Engineer: The target is a DUF1573 domain-containing protein from Flavobacteriaceae, and the binder is a nanobody. Residues are numbered straight along each chain as shown, not by an antibody scheme.

Target: MKIILFLCLLPVLIWGQTKDNIDLIELEIKNRKYNFGNVKQDTLISKTFILKNVSKKDIALNMSSTSCICTEAKLNKNKLAPNEEAKLIMKFDTTGKIGESKVYAIIDSNTEQQFYRFLIFGNVIKKE

Starting nanobody: EVQLVESGGGLVQAGGSLRLSCVASGIGANIYNMAWYRQPPGNERDWVATIVGTLTLYADSVKGRFTVSRDNAKNTLYLQMNSLEPEDTATYYCWDNKRKIWGQGTLVTVSS

Here is the predicted structure of the unmutated complex.
Amino acid sequence: MKIILFLCLLPVLIWGQTKDNIDLIELEIKNRKYNFGNVKQDTLISKTFILKNVSKKDIALNMSSTSCICTEAKLNKNKLAPNEEAKLIMKFDTTGKIGESKVYAIIDSNTEQQFYRFLIFGNVIKKE
Amino acid sequence: EVQLVESGGGLVQAGGSLRLSCVASGIGANIYNMAWYRQPPGNERDWVATIVGTLTLYADSVKGRFTVSRDNAKNTLYLQMNSLEPEDTATYYCWDNKRKIWGQGTLVTVSS
Repeated sequence: MKIILFLCLLPVLIWGQTKDNIDLIELEIKNRKYNFGNVKQDTLISKTFILKNVSKKDIALNMSSTSCICTEAKLNKNKLAPNEEAKLIMKFDTTGKIGESKVYAIIDSNTEQQFYRFLIFGNVIKKE
Repeated sequence: EVQLVESGGGLVQAGGSLRLSCVASGIGANIYNMAWYRQPPGNERDWVATIVGTLTLYADSVKGRFTVSRDNAKNTLYLQMNSLEPEDTATYYCWDNKRKIWGQGTLVTVSS
């Protein structure tokens, strides 16, 4: 009786619950998207995103790419000790744009996820 | 100094396929973090696709039709373009995201 109870309980508890809780978040990022709404052409859109190291190891961050040359993206630092924060500053130049716009920035890292994608989007209204 | 040279452009019928190549050369050249852009006649240069490591991203207008890839042994970036439409007519450029350099461009013309 005790052996059957042990076999039935052990596999369910170990595999189902503890494994899901081990899927670690290494970088805490509260928001990866920014809707700038409606703006007129020749507006410079700027958004700062916060990345926090919530792991127990040092995290390295590098700017990888953006989705267009109209987008500048910069990290204020490339190395994060545990509990440190970095700022990603994205700028989108709306010159020459009309209508719905999406621009991405990608950060490369030494985390298990490796790549982190940030999005700025909205609608650009023709300047009279 | 790093140089990027595109090739594979030409005239193709609507619905057809074309593969573009971009060869990176010079000291320190690599194709790890690259993009494709295109400039339609009389228009600004538009983003098409990005590849960084194993990550790929596509503009909505080409998603599902275009595939970006690389051959590290040849330092060559590819853009496979399928189901081509007249609106895909443009000069296509490769871009090195780290070094901020362009290739010379290759013209793609899609006829109806």

How does the starting design sit?

Analyst: Nothing here has been measured: the structures are modelled, and the binding outcomes are computational estimates based on predicted interfaces. In the starting model, the nanobody covers a patch built from target strands and loops. From CDR1, Y32 hydrogen-bonds to target Q114, and N33 to the side chain and backbone of target S64. From CDR2, V52, L55 and L57 form a greasy group over target I106, with F115 beside V52 and L55, and R117 beside L57. N97 in CDR3 rests against target S65. Framework residues frame the site: Y37 sits at C68 and I69, W47 at S67, W102 at I69, and D60 forms a salt bridge with target K102.

Engineer: The first variant carries two CDR2 substitutions, V52->I and L55->F. What do the predictions say?

Analyst: It scores far below the parent sequence, which is still the starting design. V52 and L55 both lie against target I106 and F115. With both enlarged, the model no longer settles on a placement, so there are no new contacts to read. Added bulk at two neighbouring positions may be too much, but the pair cannot show which one matters.

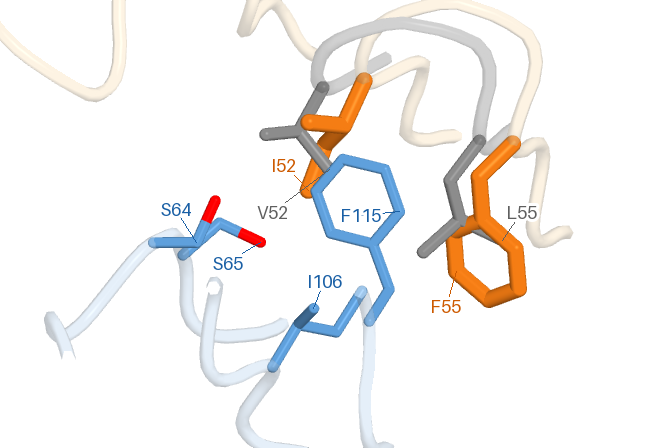
Close-up of V52->I and L55->F, with the old side chains gray, the new ones orange and target residues S64, S65, I106 and F115 blue. The close-ups each come from a single predicted structure, whose polar contacts are dashed; the text goes by what most predictions agree on, which may be fewer bonds.

Engineer: Next come N33->S in CDR1 and T50->G in CDR2, on the same parent sequence.

Analyst: This variant is also far below the parent sequence, which stands. N33 holds target S64 through hydrogen bonds, while T50 only grazes S65 and T66. The variant has no dependable pose. Both replacements are smaller, so they may offer the target less to hold, though the two effects can't be separated.

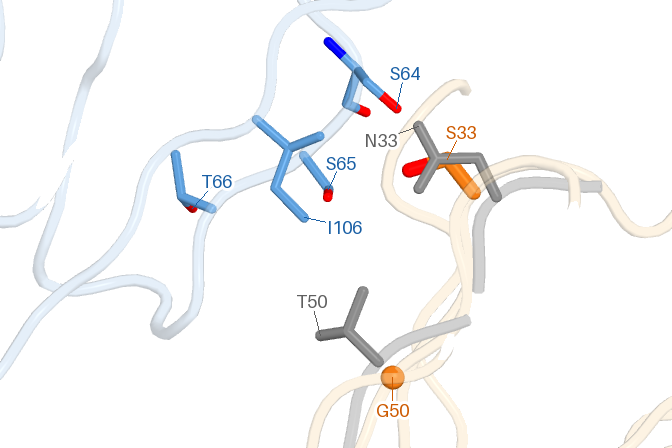
Close-up of N33->S and T50->G, laid onto the earlier design's pose, with target residues S64, S65, T66 and I106.

Engineer: What about two CDR3 substitutions, W95->F and N97->Y?

Analyst: Far below again, and the parent sequence is unchanged. W95 has only a light touch on target I69, and N97 rests on S65. Neither contact can be traced in the variant, whose placement is uncertain. Tyrosine is much larger than asparagine and may crowd the serine, but W95->F could equally be at fault.

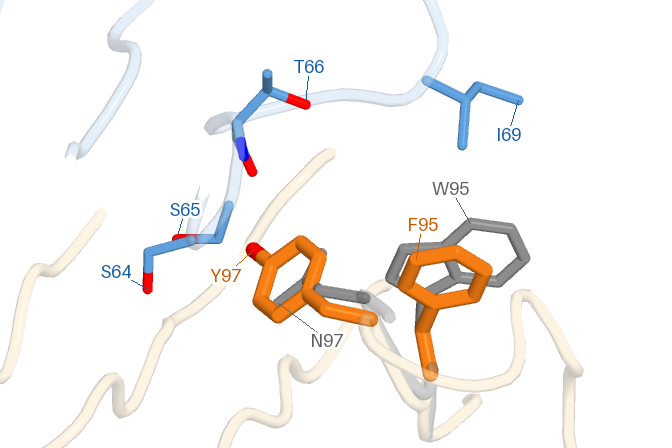
Close-up of N97->Y and W95->F, laid onto the earlier design's pose, with target residues S64, S65, T66 and I69.

Engineer: Suppose V52->I is made alone.

Analyst: On its own it still scores far below the parent sequence, so valine stays. V52 lies against target I106 and F115, and the isoleucine variant has no reliable pose. Isoleucine is just as greasy, which points to size rather than polarity: the extra carbon may not fit.

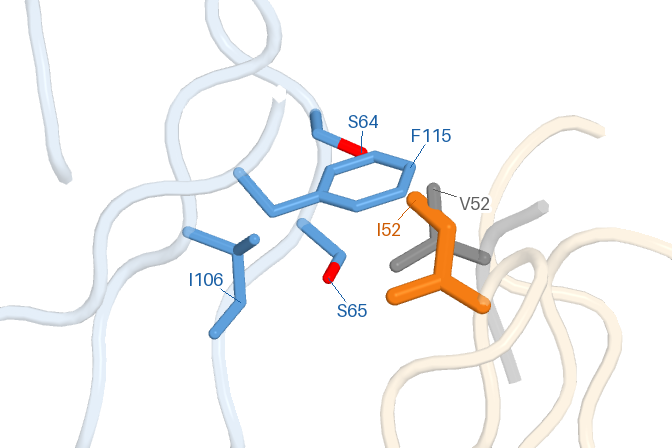
Close-up of V52->I, with target residues S64, S65, I106 and F115.

Engineer: Then T50->I in CDR2 together with N97->Q in CDR3.

Analyst: This one scores above the parent sequence, and both substitutions are carried forward. T50 had only brushed S65 and T66; I50 now rests against target S67. Q97 keeps N97's contact with S65 and adds a hydrogen bond to the backbone of T66. Glutamine has the same amide as asparagine on a longer side chain, which may explain the extra reach. How the gain divides between the two is unknown.

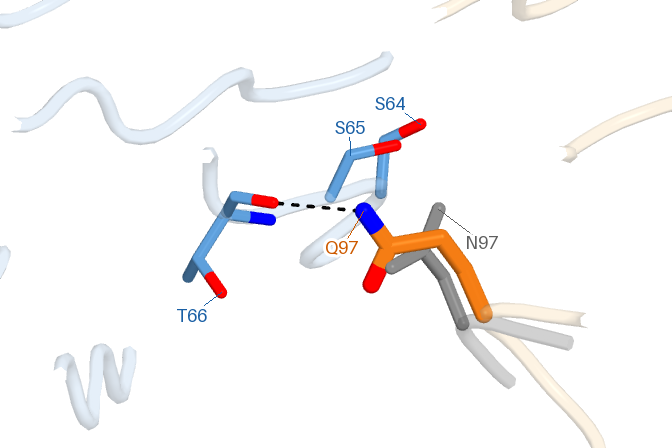
Close-up of N97->Q, with target residues S64, S65 and T66.

Engineer: With I50 and Q97 in the parent sequence, the next variant has Y32->S and L55->F.

Analyst: The result is far below the parent sequence, and neither substitution is kept. In this parent, Y32 lightly touches target D108, Q114 and F115, while L55 lies on I106 and F115. The variant's pose is unresolved. Serine removes the whole aromatic ring at 32, a plausible cause, but the pairing leaves L55->F unjudged.

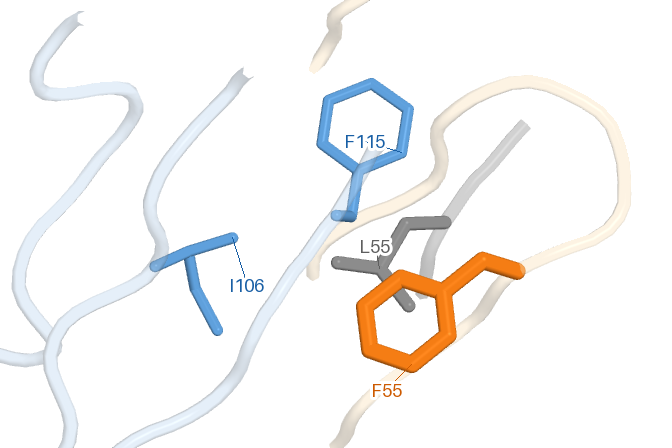
Close-up of L55->F, with target residues I106 and F115.

Engineer: Does V52->I behave differently in this new parent sequence?

Analyst: No, it again falls far below, and V52 remains. The valine still sits on target I106 and F115, and the isoleucine version again lacks a trustworthy placement. The changes at 50 and 97 have not made room for it, if size is indeed the problem.

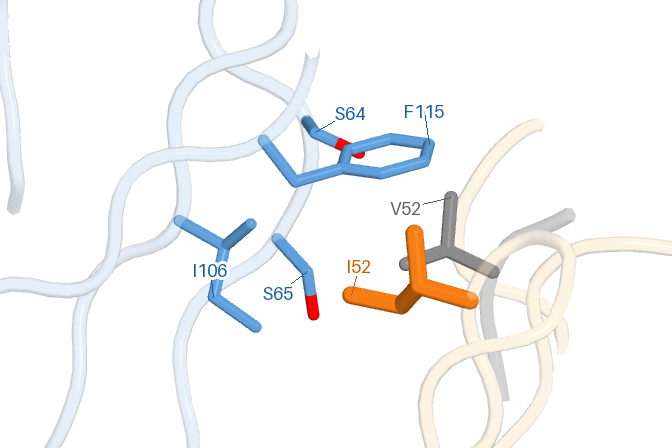
Close-up of V52->I, with target residues S64, S65, I106 and F115.

Engineer: Now Y32->H in CDR1 with L57->W in CDR2.

Analyst: That variant ends up far below the parent sequence, which is retained. Y32 has its light contacts with D108, Q114 and F115, and L57 lies against target Y104 and R117. No firm pose emerges once both are replaced. Tryptophan is far bulkier than leucine and might not fit there, but the histidine could also be responsible.

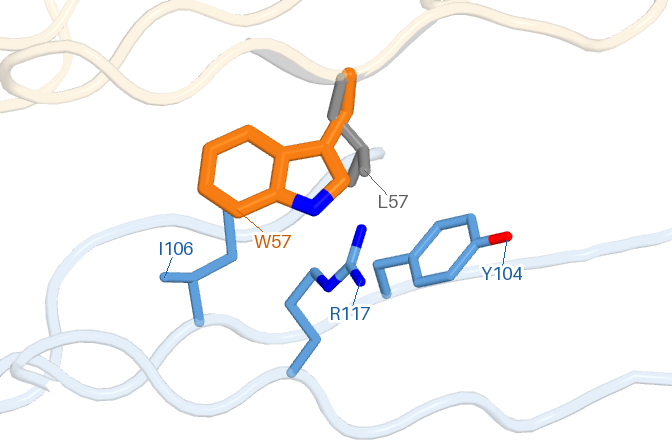
Close-up of L57->W, laid onto the earlier design's pose, with target residues Y104, I106 and R117.

Engineer: And N33->I with V52->A?

Analyst: Far below the parent sequence once more; N33 and V52 both stay. N33 hydrogen-bonds to S65 and to the backbone of S64, something isoleucine's side chain cannot do. Alanine, meanwhile, offers less surface to I106 and F115 than valine. Either loss might unsettle the pose, which the model fails to fix.

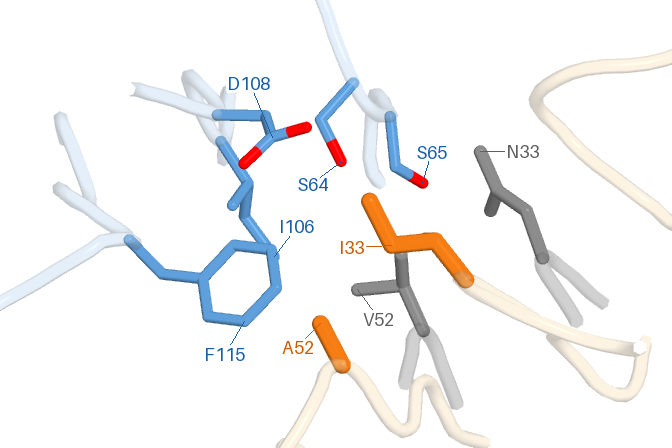
Close-up of N33->I and V52->A, with target residues S64, S65, I106, D108 and F115.

Engineer: The following variant has a single substitution, N33->D.

Analyst: It scores far below the parent sequence, so asparagine is kept. Here one change is enough to leave the model without a clear placement. Asparagine and aspartate are similar in size, but aspartate is negatively charged, and the neighbouring S64 and S65 have no positive charge to balance it. That is a likely reason, not a demonstrated one.

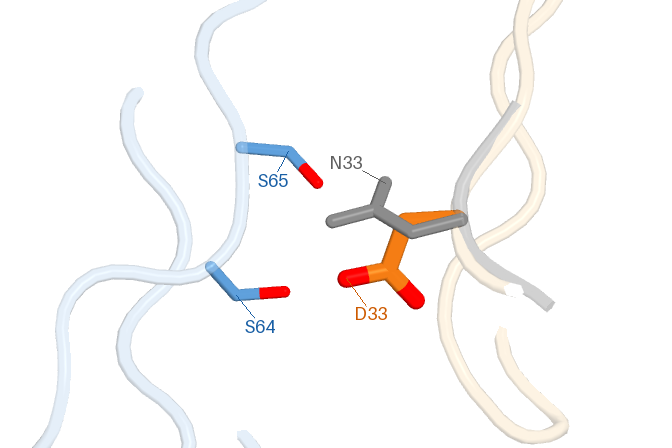
Close-up of N33->D, laid onto the earlier design's pose, with target residues S64 and S65.

Engineer: Y32->I, also on its own?

Analyst: This too lands far below the parent sequence, and Y32 stays. The tyrosine's contacts with D108, Q114 and F115 look slight, yet replacing it alone costs the variant its settled pose. Isoleucine lacks both the ring and the hydroxyl, and the polar D108 and Q114 probably suit it poorly.

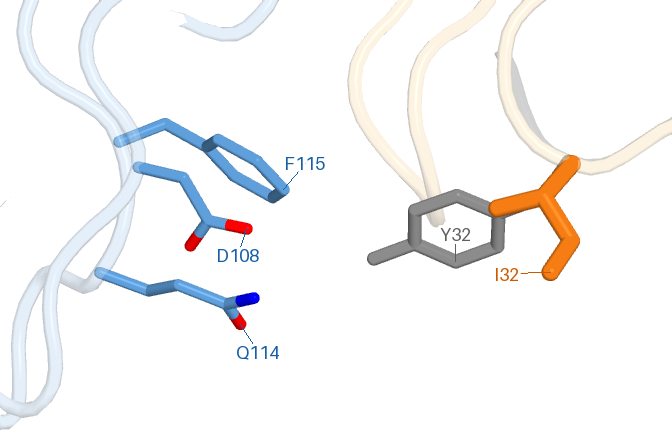
Close-up of Y32->I, laid onto the earlier design's pose, with target residues D108, Q114 and F115.

Engineer: What if Y32->F is combined with V52->R?

Analyst: The combination scores far below, leaving the parent sequence as it was. Phenylalanine keeps the ring at 32 but drops the hydroxyl. At 52, a long, charged arginine replaces the small greasy valine facing I106 and F115, which seems the harsher change. The pose is not resolved, so that remains a guess.

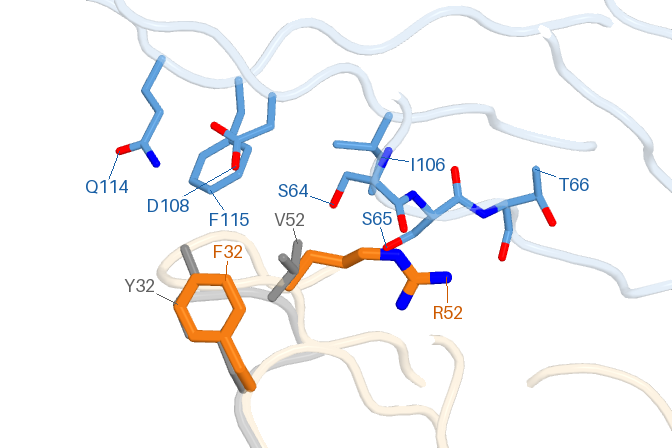
Close-up of V52->R and Y32->F, laid onto the earlier design's pose, with target residues S64, S65, T66, I106, D108, Q114 and F115.

Engineer: Now L55->F without a partner.

Analyst: It scores above the parent sequence, and F55 is carried forward. L55 lay against target I106 and F115; F55 keeps both and also reaches R117. The larger aromatic side chain probably covers more of this greasy patch. The earlier variants containing L55->F therefore can't be read as evidence against phenylalanine by itself.

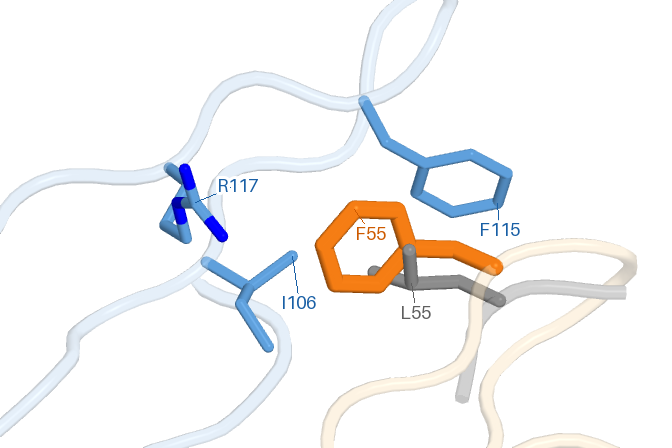
Close-up of L55->F, with target residues I106, F115 and R117.

Engineer: With F55 now in the parent sequence, how does V52->I do?

Analyst: Below the parent sequence, though not by the wide margin seen before, so V52 holds its place. This time the pose survives. V52 touches F115, and I52 touches both F115 and I106. On contacts alone the variant looks at least as good, so they do not explain the drop.

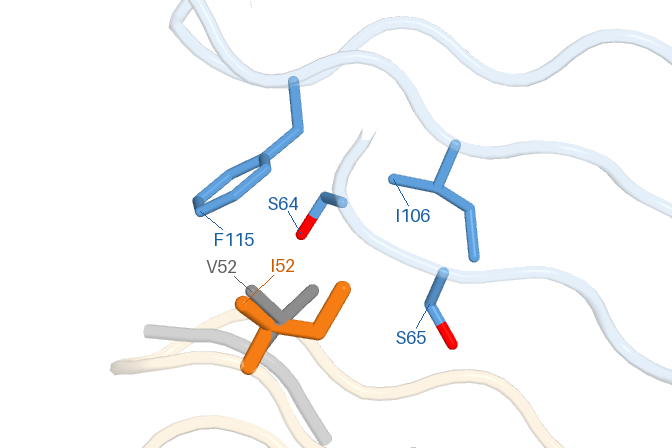
Close-up of V52->I, with target residues S64, S65, I106 and F115.

Engineer: The next pair is N33->T in CDR1 and I50->L in CDR2.

Analyst: The variant scores above the parent sequence, and T33 and L50 are both carried forward. N33 had bonded to S64, its backbone and S65; T33 keeps only the hydrogen bond to S64. L50 rests on S67 and I106 just as I50 did, and V52 newly meets S64. With hydrogen bonds lost and little gained, the contacts give no clear reason for the improvement, nor do they show which substitution drives it.

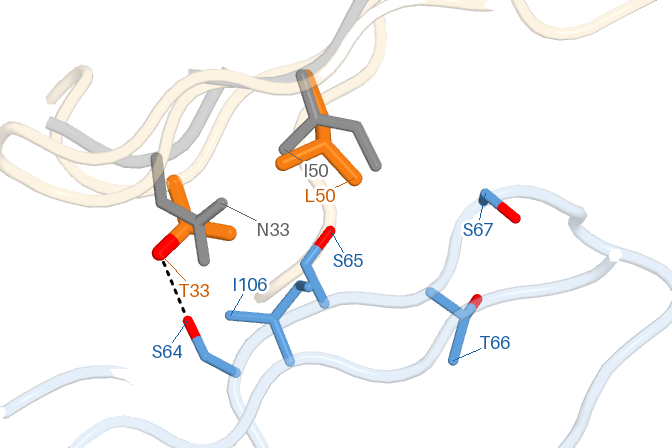
Close-up of I50->L and N33->T, with target residues S64, S65, T66, S67 and I106.

Engineer: Then Y32->E with F55->L, which puts the original leucine back at 55.

Analyst: Far below the parent sequence, so Y32 and F55 remain. Y32 now hydrogen-bonds to target D108 and Q114, and F55 lies on I106 and F115. The variant has no convincing pose. Glutamate would bring a negative charge towards the negative D108, so repulsion is a fair suspicion, though the change at 55 came with it.

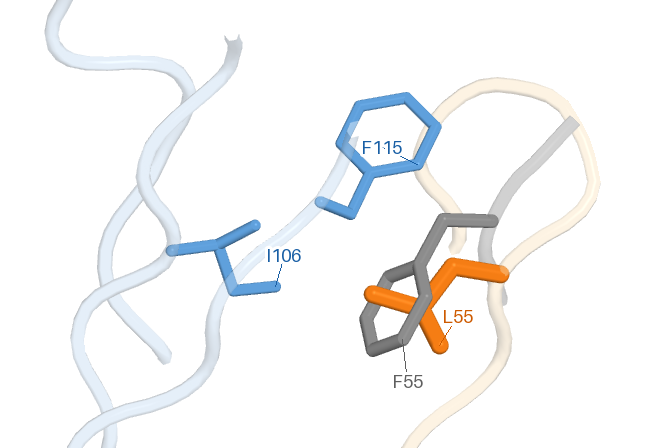
Close-up of F55->L, with target residues I106 and F115.

Engineer: T33->D together with Q97->N?

Analyst: The score is far below the parent sequence, and T33 and Q97 are kept. Yet the contacts look busier. D33 sits against S64 and S65 and hydrogen-bonds to S65 and its backbone, N97 bonds to the backbone of S64 in place of Q97's contact with S65, and L50 also reaches S65. The contacts don't account for the fall; an unbalanced charge at 33 may contribute.

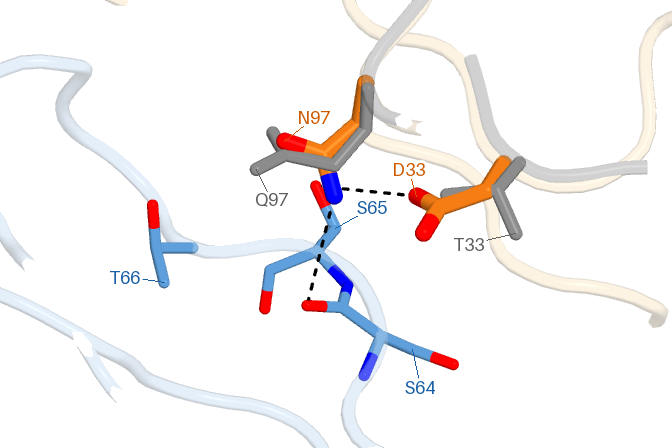
Close-up of T33->D and Q97->N, with target residues S64, S65 and T66.

Engineer: And L57->D by itself?

Analyst: It scores far below the parent sequence, so L57 stays. The leucine lies along target Y104 and R117. Aspartate might have been expected to pair with the positive R117, but the model finds no stable placement. Losing the greasy side chain probably costs more than the charge could return.

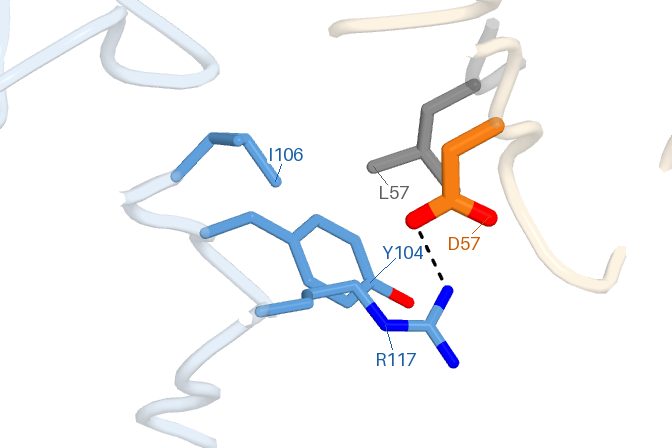
Close-up of L57->D, laid onto the earlier design's pose, with target residues Y104, I106 and R117.

Engineer: Which design stands as the best overall?

Analyst: The parent sequence that came through these comparisons, with T33, L50, F55 and Q97 in place of N33, T50, L55 and N97. It scores far above the starting design, and its modelled interface is confident.

Final nanobody: EVQLVESGGGLVQAGGSLRLSCVASGIGANIYTMAWYRQPPGNERDWVALIVGTFTLYADSVKGRFTVSRDNAKNTLYLQMNSLEPEDTATYYCWDQKRKIWGQGTLVTVSS

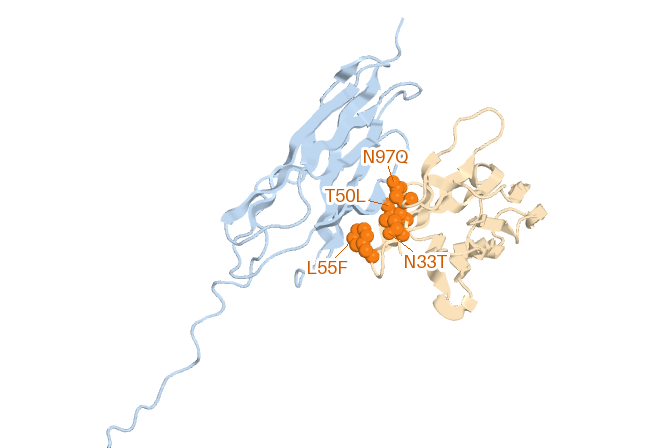
The whole final complex, with the target pale blue, the binder pale orange and the side chains that differ from the start as orange spheres.

Engineer: So what does this target want from a binder?

Analyst: The predictions favor a greasy CDR2 centre flanked by neutral polar contacts. At 55, phenylalanine is the best supported choice, since it gains on its own against I106 and F115. At 52, keep valine: isoleucine alone scores below it every time, while alanine and arginine fail only in company, so they are less certain. At 57, keep leucine over Y104 and R117; aspartate alone fails there, and tryptophan fails alongside another change. At 50, a greasy isoleucine or leucine appears in the improved designs, always with a partner substitution.

At 32, keep tyrosine, which reaches D108 and Q114. Isoleucine alone fails, and serine, histidine, phenylalanine and glutamate all fail in pairs. At 33, near S64 and S65, threonine is favored, with its share of the credit unsettled, and aspartate is best avoided. At 97, glutamine beside S65 suits the better designs, again without isolated proof.

The framework contacts, including W47 at S67 and Y104, W102 at I69 and the D60 salt bridge with target K102, were never varied. Keeping them is sensible, but their importance is untested. The broader caution is that a longer contact list does not guarantee a better prediction, as V52->I and the T33->D pair both show.